# A two-helix minibinder on a helical face of a bacterial nucleotidyltransferase

The surface covered here is a helical face of a bacterial nucleotidyltransferase, and the sequence shown may be only one domain of that protein. Greasy patches of isoleucine, alanine, proline and tyrosine lie among many charged side chains, with a few loops at the edges. The binder is a 75-residue minibinder that lays two helices, joined by a loop, across this face. No laboratory binding measurements support what follows: structures and outcomes alike are computed.

Target sequence: MSRAGTKYIEVHMALDLSGLEKAVKSFEEAVDYSNNLPENIAADIVRDSVIQRFEYTYELGWKLLQRWIKLNIGPEEAEPRTKKDLFRLAAKKNLIDDPSPWFEFSEARNQVARTYNEKNAKYVYDVAIKFLPAVKVLLKELEQNND

Starting binder sequence: MSAAEYLRELLAALRGTRGETLRFYDVLAELDDDGGEESRRRRAEAEAYLERNDRELLDLMRRAHEAAAREEARR

Predicted complex (target, then binder):
């Protein structure tokens, strides 16, 4: 049962967000380098660095989101049948703005795991660029609801 | 070192550390934050590895960028 007027205020959970904080900072730096390439740098290697940091930051981000739900809502709600349902709940709880981009992030992550080729790498890189501002929102919301 | 040499080192490091990096991020995502001594030790180990590896990879990227700028200026 939810409590009237006491939504997220009295949750003093001990989520350790320092790992996600460092991952987001590192990911942002890699994206900045990829946006400012000198003409004589091989862009595909720099893009691979961005893609791998997307992979790690996404995994840590959604798993910490799941931990937040487990601690603050309940273990059953933290184990939905699909990741889409997890992201819908996260949006309902105002931890993310919109679940639909997160469906795309999840698909891009799966494609990195299945196959690697230049078309997939370019697609995943483009998605990773969108992921950076989205995961910064998630980090901020987790921080505000962790204190 | 040239920009190309730094980029080859970056690629080798990305490939060589990917498995361990993913494993340590899984540790960070799955550890209970129960304040136990073992949990703190495993978390500290993962964070130390990830911080060092991250710094090394970003440093290679930065050095490649700086080397590329020097090479462009020589032309």
């Amino acid at each position: 049962m939810s409590r009237a007027g006491t939504k997220y205020i009295e949750v003093h959970m001990a989520l350790d967000l320092s790992g996600l904080e460092k991952a987001v900072k590192s990911f942002e730096e890699a994206v900045d380098y990829s946006n400012n390439l000198p003409e004589n740098i091989a862009a595909d290697i720099v893009r691979d660095s961005v893609i791998q940091r997307f992979e790690y930051t996404y995994e840590l981000g959604w798993k910490l989101l799941q931990r937040w739900i487990k601690l603050n809502i309940g273990p059953e709600e933290a184990e939905p049948r699909t990741k889409k349902d997890l992201f819908r709940l996260a949006a309902k709880k105002n931890l993310i703005d919109d679940p639909s981009p997160w469906f795309e992030f999840s698909e891009a992550r799966n494609q990195v795991a299945r196959t690697y080729n230049e078309k997939n790498a370019k697609y995943v890189y483009d998605v990773a660029i969108k992921f950076l501002p989205a995961v910064k929102v998630l980090l901020k919301e987790l921080e505000q609801n962790n204190d | 070192m040239s920009a190309a040499e730094y980029l080859r080192e970056l690629l080798a490091a990305l490939r060589g550390t990917r498995g361990e990096t993913l494993r340590f991020y899984d540790v960070l995502a799955e550890l209970d934050d129960d304040g136990g001594e073992e949990s703190r030790r495993r978390r500290a180990e993962a964070e130390a590895y990830l911080e060092r590896n991250d710094r090394e990879l970003l440093d290679l990227m930065r050095r490649a960028h700086e080397a590329a700028a020097r090479e462009e200026a020589r032309r």

In the starting model, binder helix 1 runs past target Ile45, Ser49, Gln52, Glu55 and Tyr56. Its Leu7, Leu11 and Leu14 face the first part of that stretch, and its Arg18, Leu22 and Tyr25 the second. The binder's loop passes near target Arg67. Helix 2 returns past target Asp16, Ser26 and Tyr33 towards Pro38, using binder residues such as Arg43, Leu58, Met61 and His65. Each design below changes the incumbent, the best design so far, and replaces it only if it is predicted to be better.

## Arg62Tyr

The edit exchanges a long, charged side chain on helix 2 for an aromatic one. It is predicted to be harmful, and the incumbent stays. Binder Arg62 lies against target Tyr33. The model doesn't place the tyrosine variant with confidence, so the contacts can't say why it falls short.

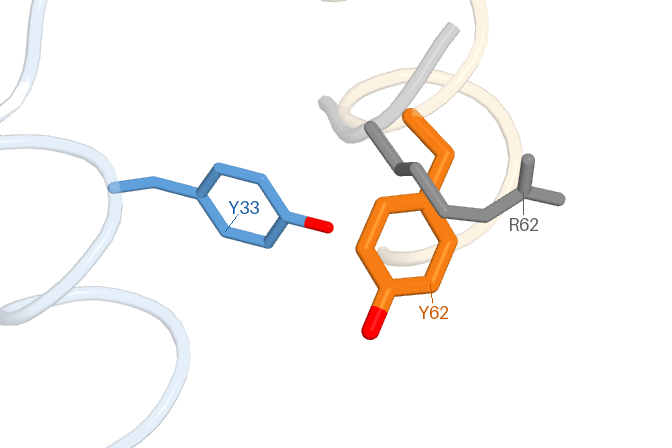
Arg62Tyr laid onto the earlier design's pose, with the old side chain gray, the new one orange and target Tyr33 blue. These views use one predicted model apiece and draw its polar contacts as dashes; the description keeps to bonds found in a majority of the models.

## Leu14Phe/Met61Ile

This design changes both helices: Leu14 on helix 1 becomes a larger aromatic, and Met61 on helix 2 becomes a branched side chain. The pair is predicted to be damaging, so neither edit is carried forward. In the incumbent, Leu14 touches target Asp48, Ser49 and Gln52, while Met61 sits among Ala30, Tyr33, Val46 and Ser49. The variant has no reliable modelled position, and nothing here separates the two edits.

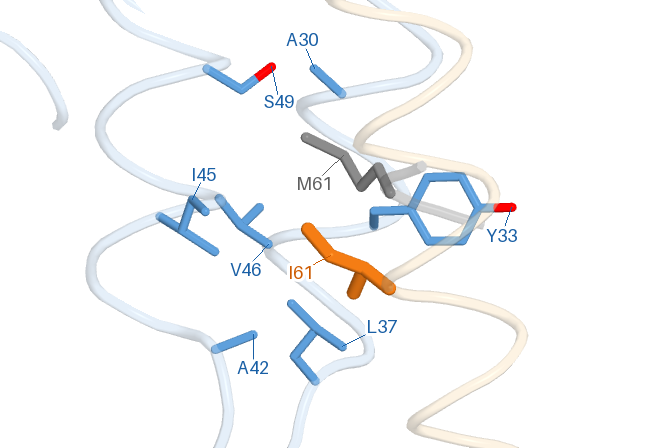
Met61Ile, with target Ala30, Tyr33, Leu37, Ala42, Ile45, Val46 and Ser49.

## Asp32Gln

In the loop between the helices, an acidic side chain becomes a neutral amide. The edit is predicted to be helpful, and Gln32 joins the incumbent. Asp32 makes only glancing contact with target Arg67. Gln32 lies against Arg67, and its side chain hydrogen-bonds to the backbone of target Asp16, although the backbone hydrogen bond from binder Leu31 to Arg67 is lost. A likely reason is that a neutral, polar side chain suits a spot between an acidic and a basic target residue.

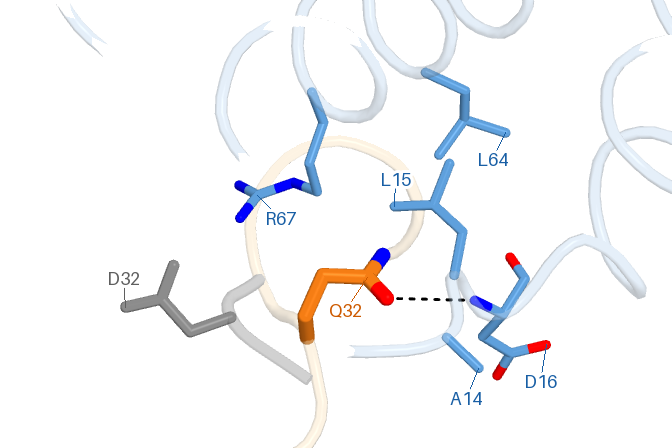
Asp32Gln, with target Ala14, Leu15, Asp16, Leu64 and Arg67.

## Arg18Lys/Leu58Met

One basic residue replaces another on helix 1, and one hydrophobic residue replaces another on helix 2. Together they are predicted to be advantageous, and both are carried forward. Lys18 keeps the salt bridge to target Glu55 and the contact with Gln52, but no longer sits close to the like-charged Arg109. Met58 exchanges Leu58's contacts with Ser26, Glu29, Ala30 and Arg53 for Glu29 and Tyr33. There are costs too: binder Glu51 loses its salt bridge to target Lys22, and Met61 loses Ala30 and Ser49. Relief from the charge clash at Arg109 may help, but the share of each edit is unknown.

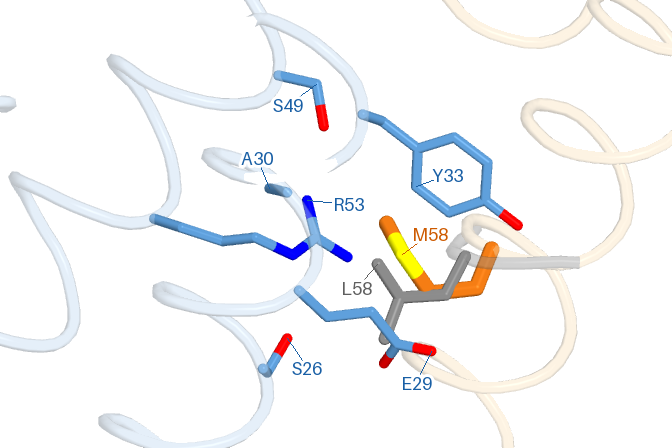
Leu58Met, with target Ser26, Glu29, Ala30, Tyr33, Ser49 and Arg53.

## Gln32Asp

This edit puts the original acid back in the loop, now beside Lys18 and Met58. It is predicted to be strongly damaging, and Gln32 stays. The glutamine touches target Leu15, Asp16 and Arg67 and hydrogen-bonds to Asp16's backbone; the aspartate holds no steady contact with the target. Binder Glu51 regains its salt bridge to Lys22, but Arg43 now lies near the like-charged Arg67. The shorter, negatively charged side chain probably fits poorly next to Asp16.

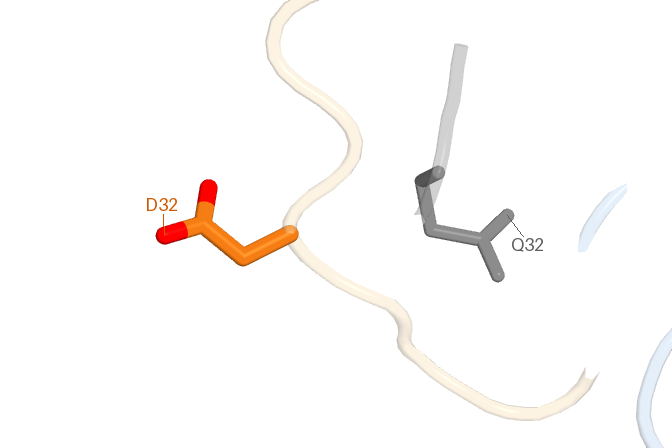
Gln32Asp, with the old binder laid onto the new pose; no target residue is close enough to be drawn.

## His65Glu

On helix 2, an aromatic ring gives way to a flexible acid. The prediction is strongly harmful, so His65 remains. His65 rests on target Tyr33, Pro38 and Ile41. The glutamate variant lacks a trustworthy modelled pose, so its contacts can't be compared, but a negative charge is plausibly a poor match for these mostly nonpolar neighbors.

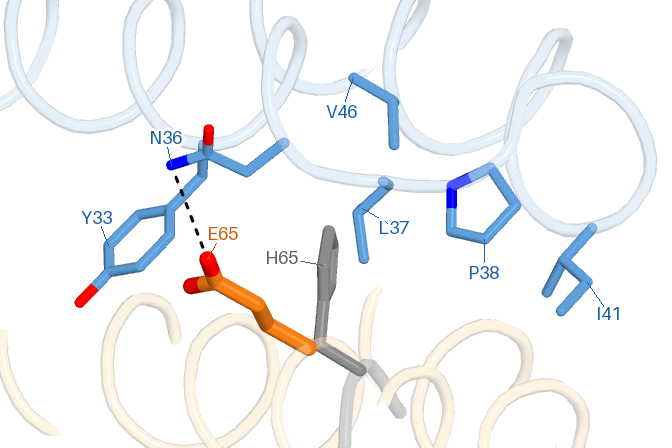
His65Glu, with target Tyr33, Asn36, Leu37, Pro38, Ile41 and Val46.

## Glu30Asp/Met58Leu

The acid near the end of helix 1 is shortened, and Met58 returns to the original leucine. This pair is predicted to be far more damaging than neutral, and the incumbent stands. Glu30 only grazes target Lys63 and Arg67, and Asp30 grazes Arg67 alone. Leu58 recovers Ser26, Ala30 and Arg53, Met61 regains Ala30 and Ser49, and Arg62 touches Tyr33 again. Meanwhile, helix 1 loses ground at target Gln52, where Leu14 gives up its packing and backbone hydrogen bond and Lys18 its packing. Extra contacts on helix 2 evidently don't guarantee a better prediction, and the blame can't be divided between the edits.

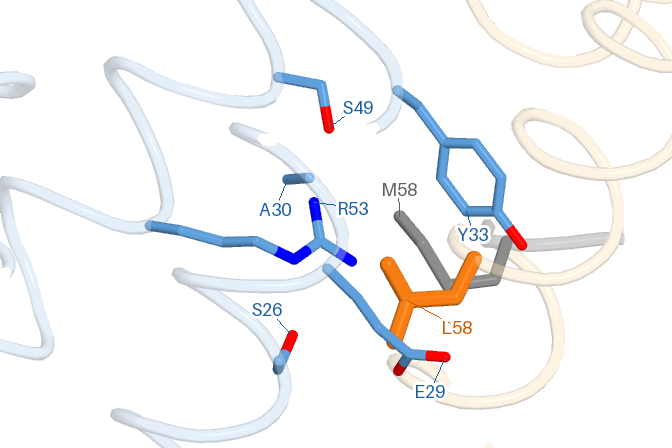
Met58Leu, with target Ser26, Glu29, Ala30, Tyr33, Ser49 and Arg53.

## Met61Ile

Here the helix 2 methionine alone becomes isoleucine. The edit is predicted to be harmful, and Met61 is kept. Methionine touches both Tyr33 and Val46 on the target, whereas isoleucine touches only Tyr33. The likely cause is reach: the shorter, branched side chain doesn't span both neighbors.

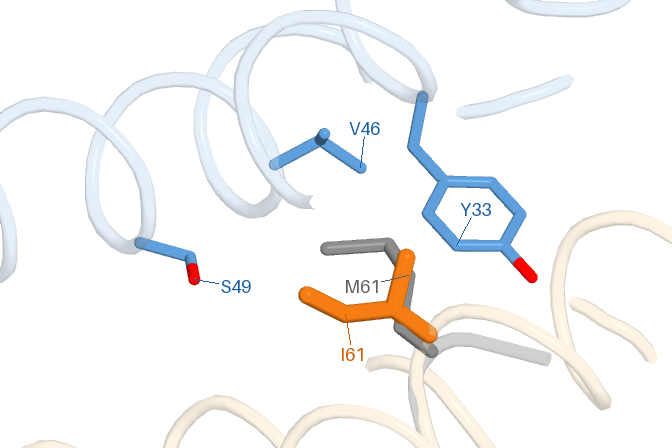
Met61Ile, with target Tyr33, Val46 and Ser49.

## Leu11Val

This edit trims one carbon from a hydrophobic side chain on helix 1. A strongly damaging effect is predicted, and Leu11 stays. Leu11 packs against target Ile45. With no dependable pose for the valine variant, the contacts leave the size of the drop unexplained, though a smaller side chain would be expected to fill less space beside Ile45.

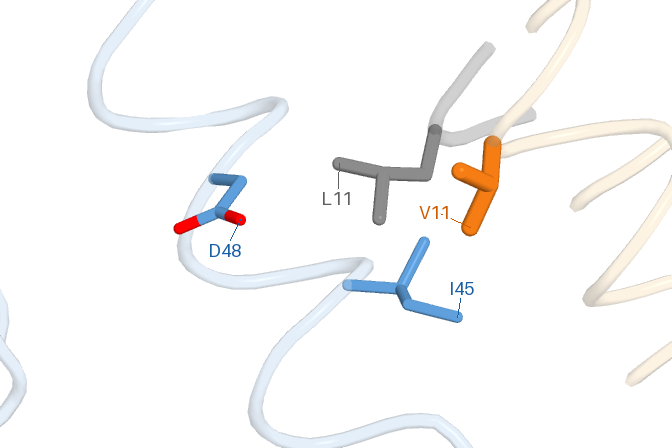
Leu11Val, with target Ile45 and Asp48.

## Tyr25Phe

Towards the end of helix 1, the edit removes a single hydroxyl and keeps the aromatic ring. It is predicted to be strongly harmful, so Tyr25 is retained. The tyrosine lies against target Ala23, Tyr56 and Leu60. The phenylalanine variant isn't confidently placed, and the incumbent shows no hydrogen bond from this hydroxyl, so the contacts don't account for the result.

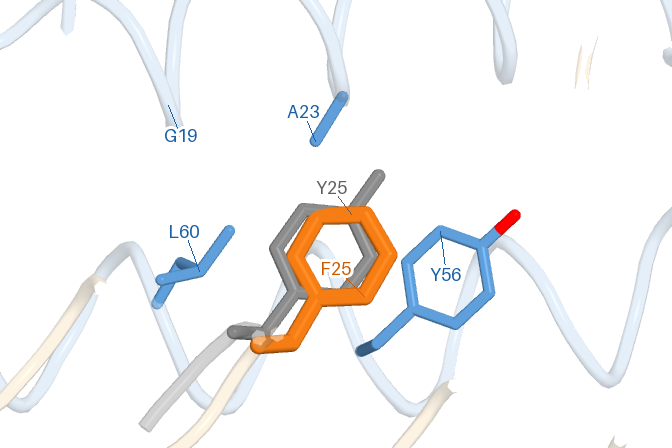
Tyr25Phe, with target Gly19, Ala23, Tyr56 and Leu60.

## Leu22Met

Also on helix 1, leucine becomes the longer, unbranched methionine. The edit is predicted to be helpful, and Met22 enters the incumbent. Both side chains pack on target Tyr56, so the local contact hardly changes. Elsewhere, the side chain of binder His65 gains a hydrogen bond to the backbone of target Asn36. Methionine's flexibility may suit the flat face of an aromatic ring, but the contacts give only weak support for that.

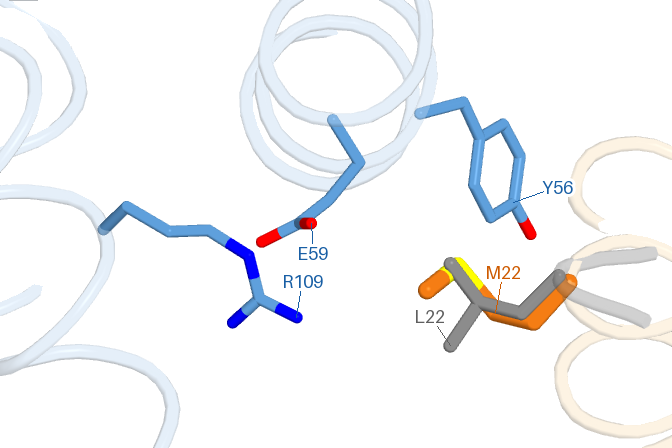
Leu22Met, with target Tyr56, Glu59 and Arg109.

## Leu11Val/Gln32Glu

Two positions change: Leu11 is trimmed again, and the loop glutamine becomes an acid of similar length. The pair is predicted to be strongly damaging, and neither edit is kept. Val11 still touches target Ile45. Glu32, however, loses the hydrogen bond to Asp16's backbone and only brushes Arg67 and Lys70, while Lys18 no longer packs on Gln52. Negative charge near Asp16 may contribute, but the design doesn't isolate it from the change at position 11.

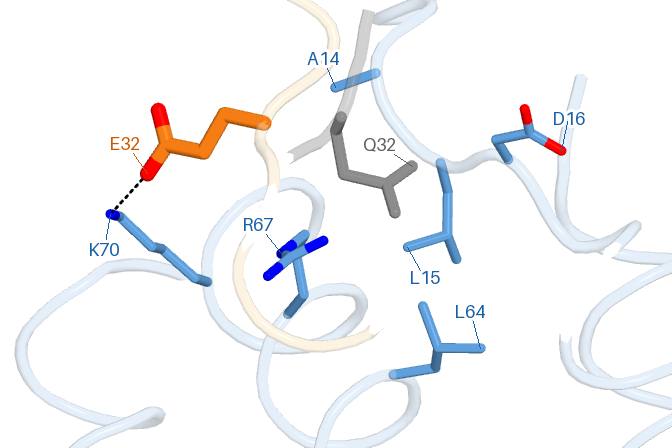
Gln32Glu, with target Ala14, Leu15, Asp16, Leu64, Arg67 and Lys70.

## Gln32Lys

The same loop position now receives a positive charge. The edit is predicted to be harmful, and glutamine stays. Lys32 loses the hydrogen bond to Asp16's backbone and barely meets Arg67. New interactions appear nearby: backbone hydrogen bonds from binder Ala29 and Leu31 to Arg67, and a salt bridge from binder Glu47 to target Lys22. They don't make up the difference, plausibly because lysine and Arg67 repel each other.

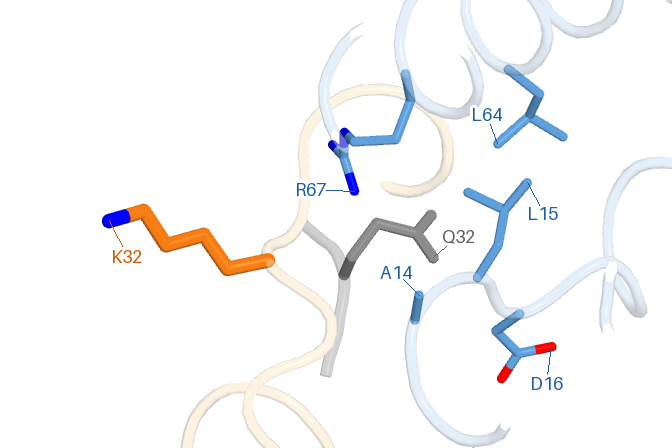
Gln32Lys, with target Ala14, Leu15, Asp16, Leu64 and Arg67.

## Met61Gln

A polar amide of similar length replaces the helix 2 methionine. It is predicted to be strongly damaging, and Met61 holds its place. Gln61 keeps Tyr33, adds a backbone hydrogen bond to it and gains a side-chain hydrogen bond to Ser49, but it loses Val46. Binder Leu28 picks up Gly19, while His65 drops its hydrogen bond to Asn36's backbone. The new polar contacts probably don't repay the loss of a greasy side chain beside Val46.

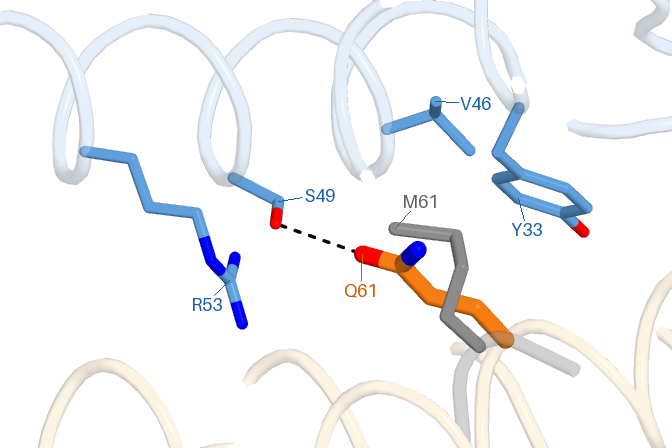
Met61Gln, with target Tyr33, Val46, Ser49 and Arg53.

## Lys18Arg/Gln32Glu

This design restores the original arginine on helix 1 and again places glutamate in the loop. The combination is predicted to be strongly harmful, and both positions stay as they were. Arg18 keeps its salt bridge to target Glu55, loses its packing on Gln52 and again sits near the like-charged Arg109. Glu32 forms a salt bridge with Lys70 but gives up the hydrogen bond to Asp16's backbone. Leu14's backbone hydrogen bond to Gln52 disappears too. Unfavorable charge at either site could matter; the two effects can't be told apart.

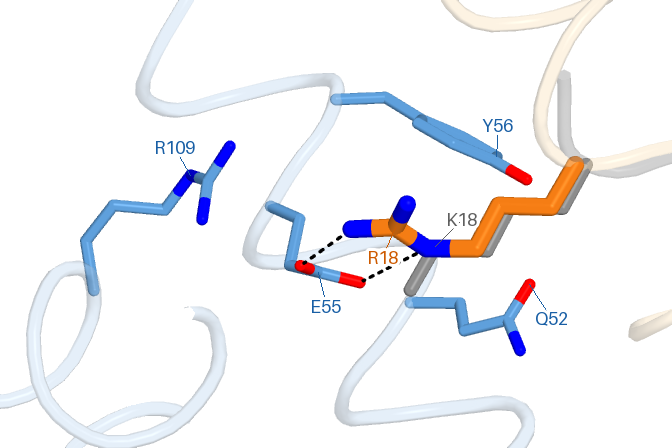
Lys18Arg, with target Gln52, Glu55, Tyr56 and Arg109.

## Leu14Gln

On helix 1, a hydrophobic side chain becomes a polar amide. The edit is predicted to be advantageous, and Gln14 is carried forward. Leu14 packs on target Ser49 and Gln52 and makes a backbone hydrogen bond to Gln52. Gln14 gives up the Gln52 contacts, but its side chain hydrogen-bonds to Asp48 and Ser49 while still packing on Ser49. On helix 2, His65 gains Ile41 and loses its hydrogen bond to Asn36's backbone. The simplest inference is that a polar side chain suits these polar neighbors better than leucine does.

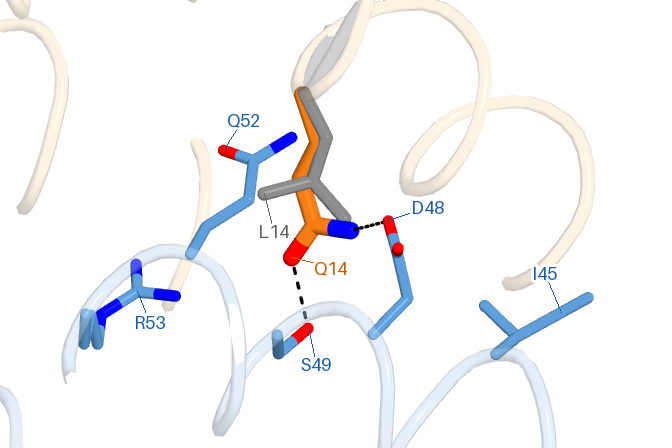
Leu14Gln, with target Ile45, Asp48, Ser49, Gln52 and Arg53.

## Glu47Asp

The acid on helix 2 is shortened by one carbon. The edit is predicted to be harmless, with essentially no change, so the incumbent stays. Glu47 hydrogen-bonds to target Ser18 but also sits near the like-charged Asp16; Asp47 has no steady contact with either. The lost hydrogen bond and the relieved repulsion may roughly cancel.

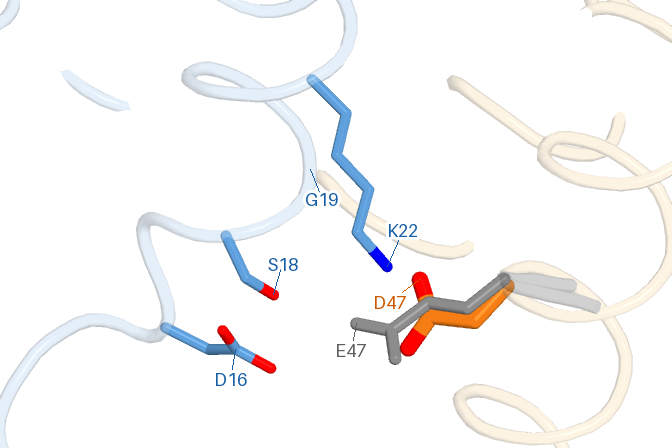
Glu47Asp, with target Asp16, Ser18, Gly19 and Lys22.

## Tyr25Phe with Met22 and Gln14 in place

The hydroxyl at position 25 is removed once more, now with two further changes on the same helix. Again the edit is predicted to be strongly damaging, and Tyr25 stays. This time the model shows a shift: Phe25 keeps Tyr56 but leaves Ala23 and Leu60 for Glu55 and Glu59. Gln14 loses its hydrogen bond to Asp48, and Gln32 loses its own to Asp16's backbone. A nonpolar ring beside two acidic residues is probably a poor exchange.

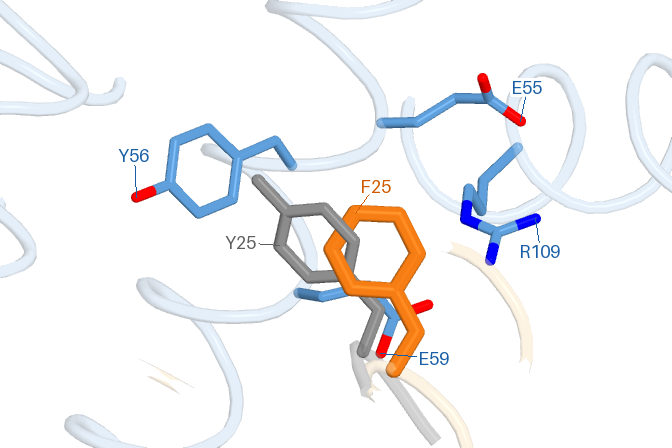
Tyr25Phe, with the old binder laid onto the new pose and target Glu55, Tyr56, Glu59 and Arg109.

## The best design

The overall best is the incumbent that carries Leu14Gln, Arg18Lys, Leu22Met, Asp32Gln and Leu58Met. It is predicted to be far better than the starting design, with a confidently modelled interface.

Best binder sequence: MSAAEYLRELLAAQRGTKGETMRFYDVLAELQDDGGEESRRRRAEAEAYLERNDRELMDLMRRAHEAAAREEARR

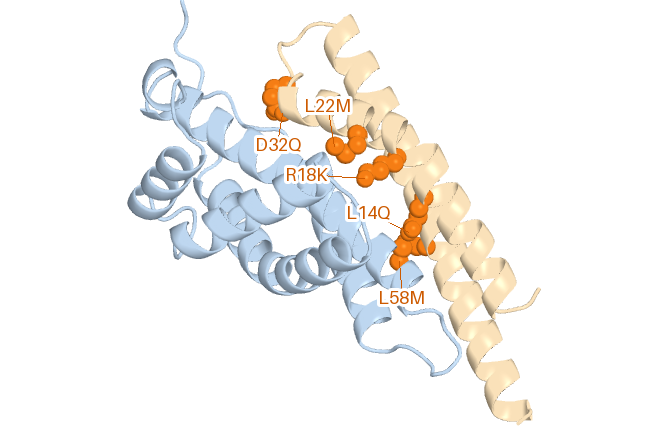
The whole complex, with the target pale blue, the binder pale orange and the side chains that differ from the start shown as orange spheres.

## What this target wants from a binder

The predictions favor a hydrophobic side chain of full length at two places: leucine at 11, against target Ile45, and methionine at 61, against Tyr33 and Val46. Trimming either is predicted to hurt, as is making 61 polar. Position 25 favors tyrosine over phenylalanine in both backgrounds tested, though the reason remains uncertain. At 22, methionine is preferred to leucine beside Tyr56.

Polar target neighbors favor polar partners. Glutamine at 14 suits Asp48 and Ser49, and neutral glutamine at 32 suits the gap between Asp16 and Arg67. Aspartate and lysine both do worse at 32, and glutamate appears only in poor pairs. At 65, histidine is favored over glutamate near Tyr33, Pro38 and Ile41.

Other lessons are softer. Lysine at 18 and methionine at 58 arrive together, and the reversals are tested only alongside other edits, so their separate worth is open. Position 47 tolerates a shorter acid. What the predictions advise against is shortening the core hydrophobics, placing charge at 32, and judging a design by its number of contacts alone.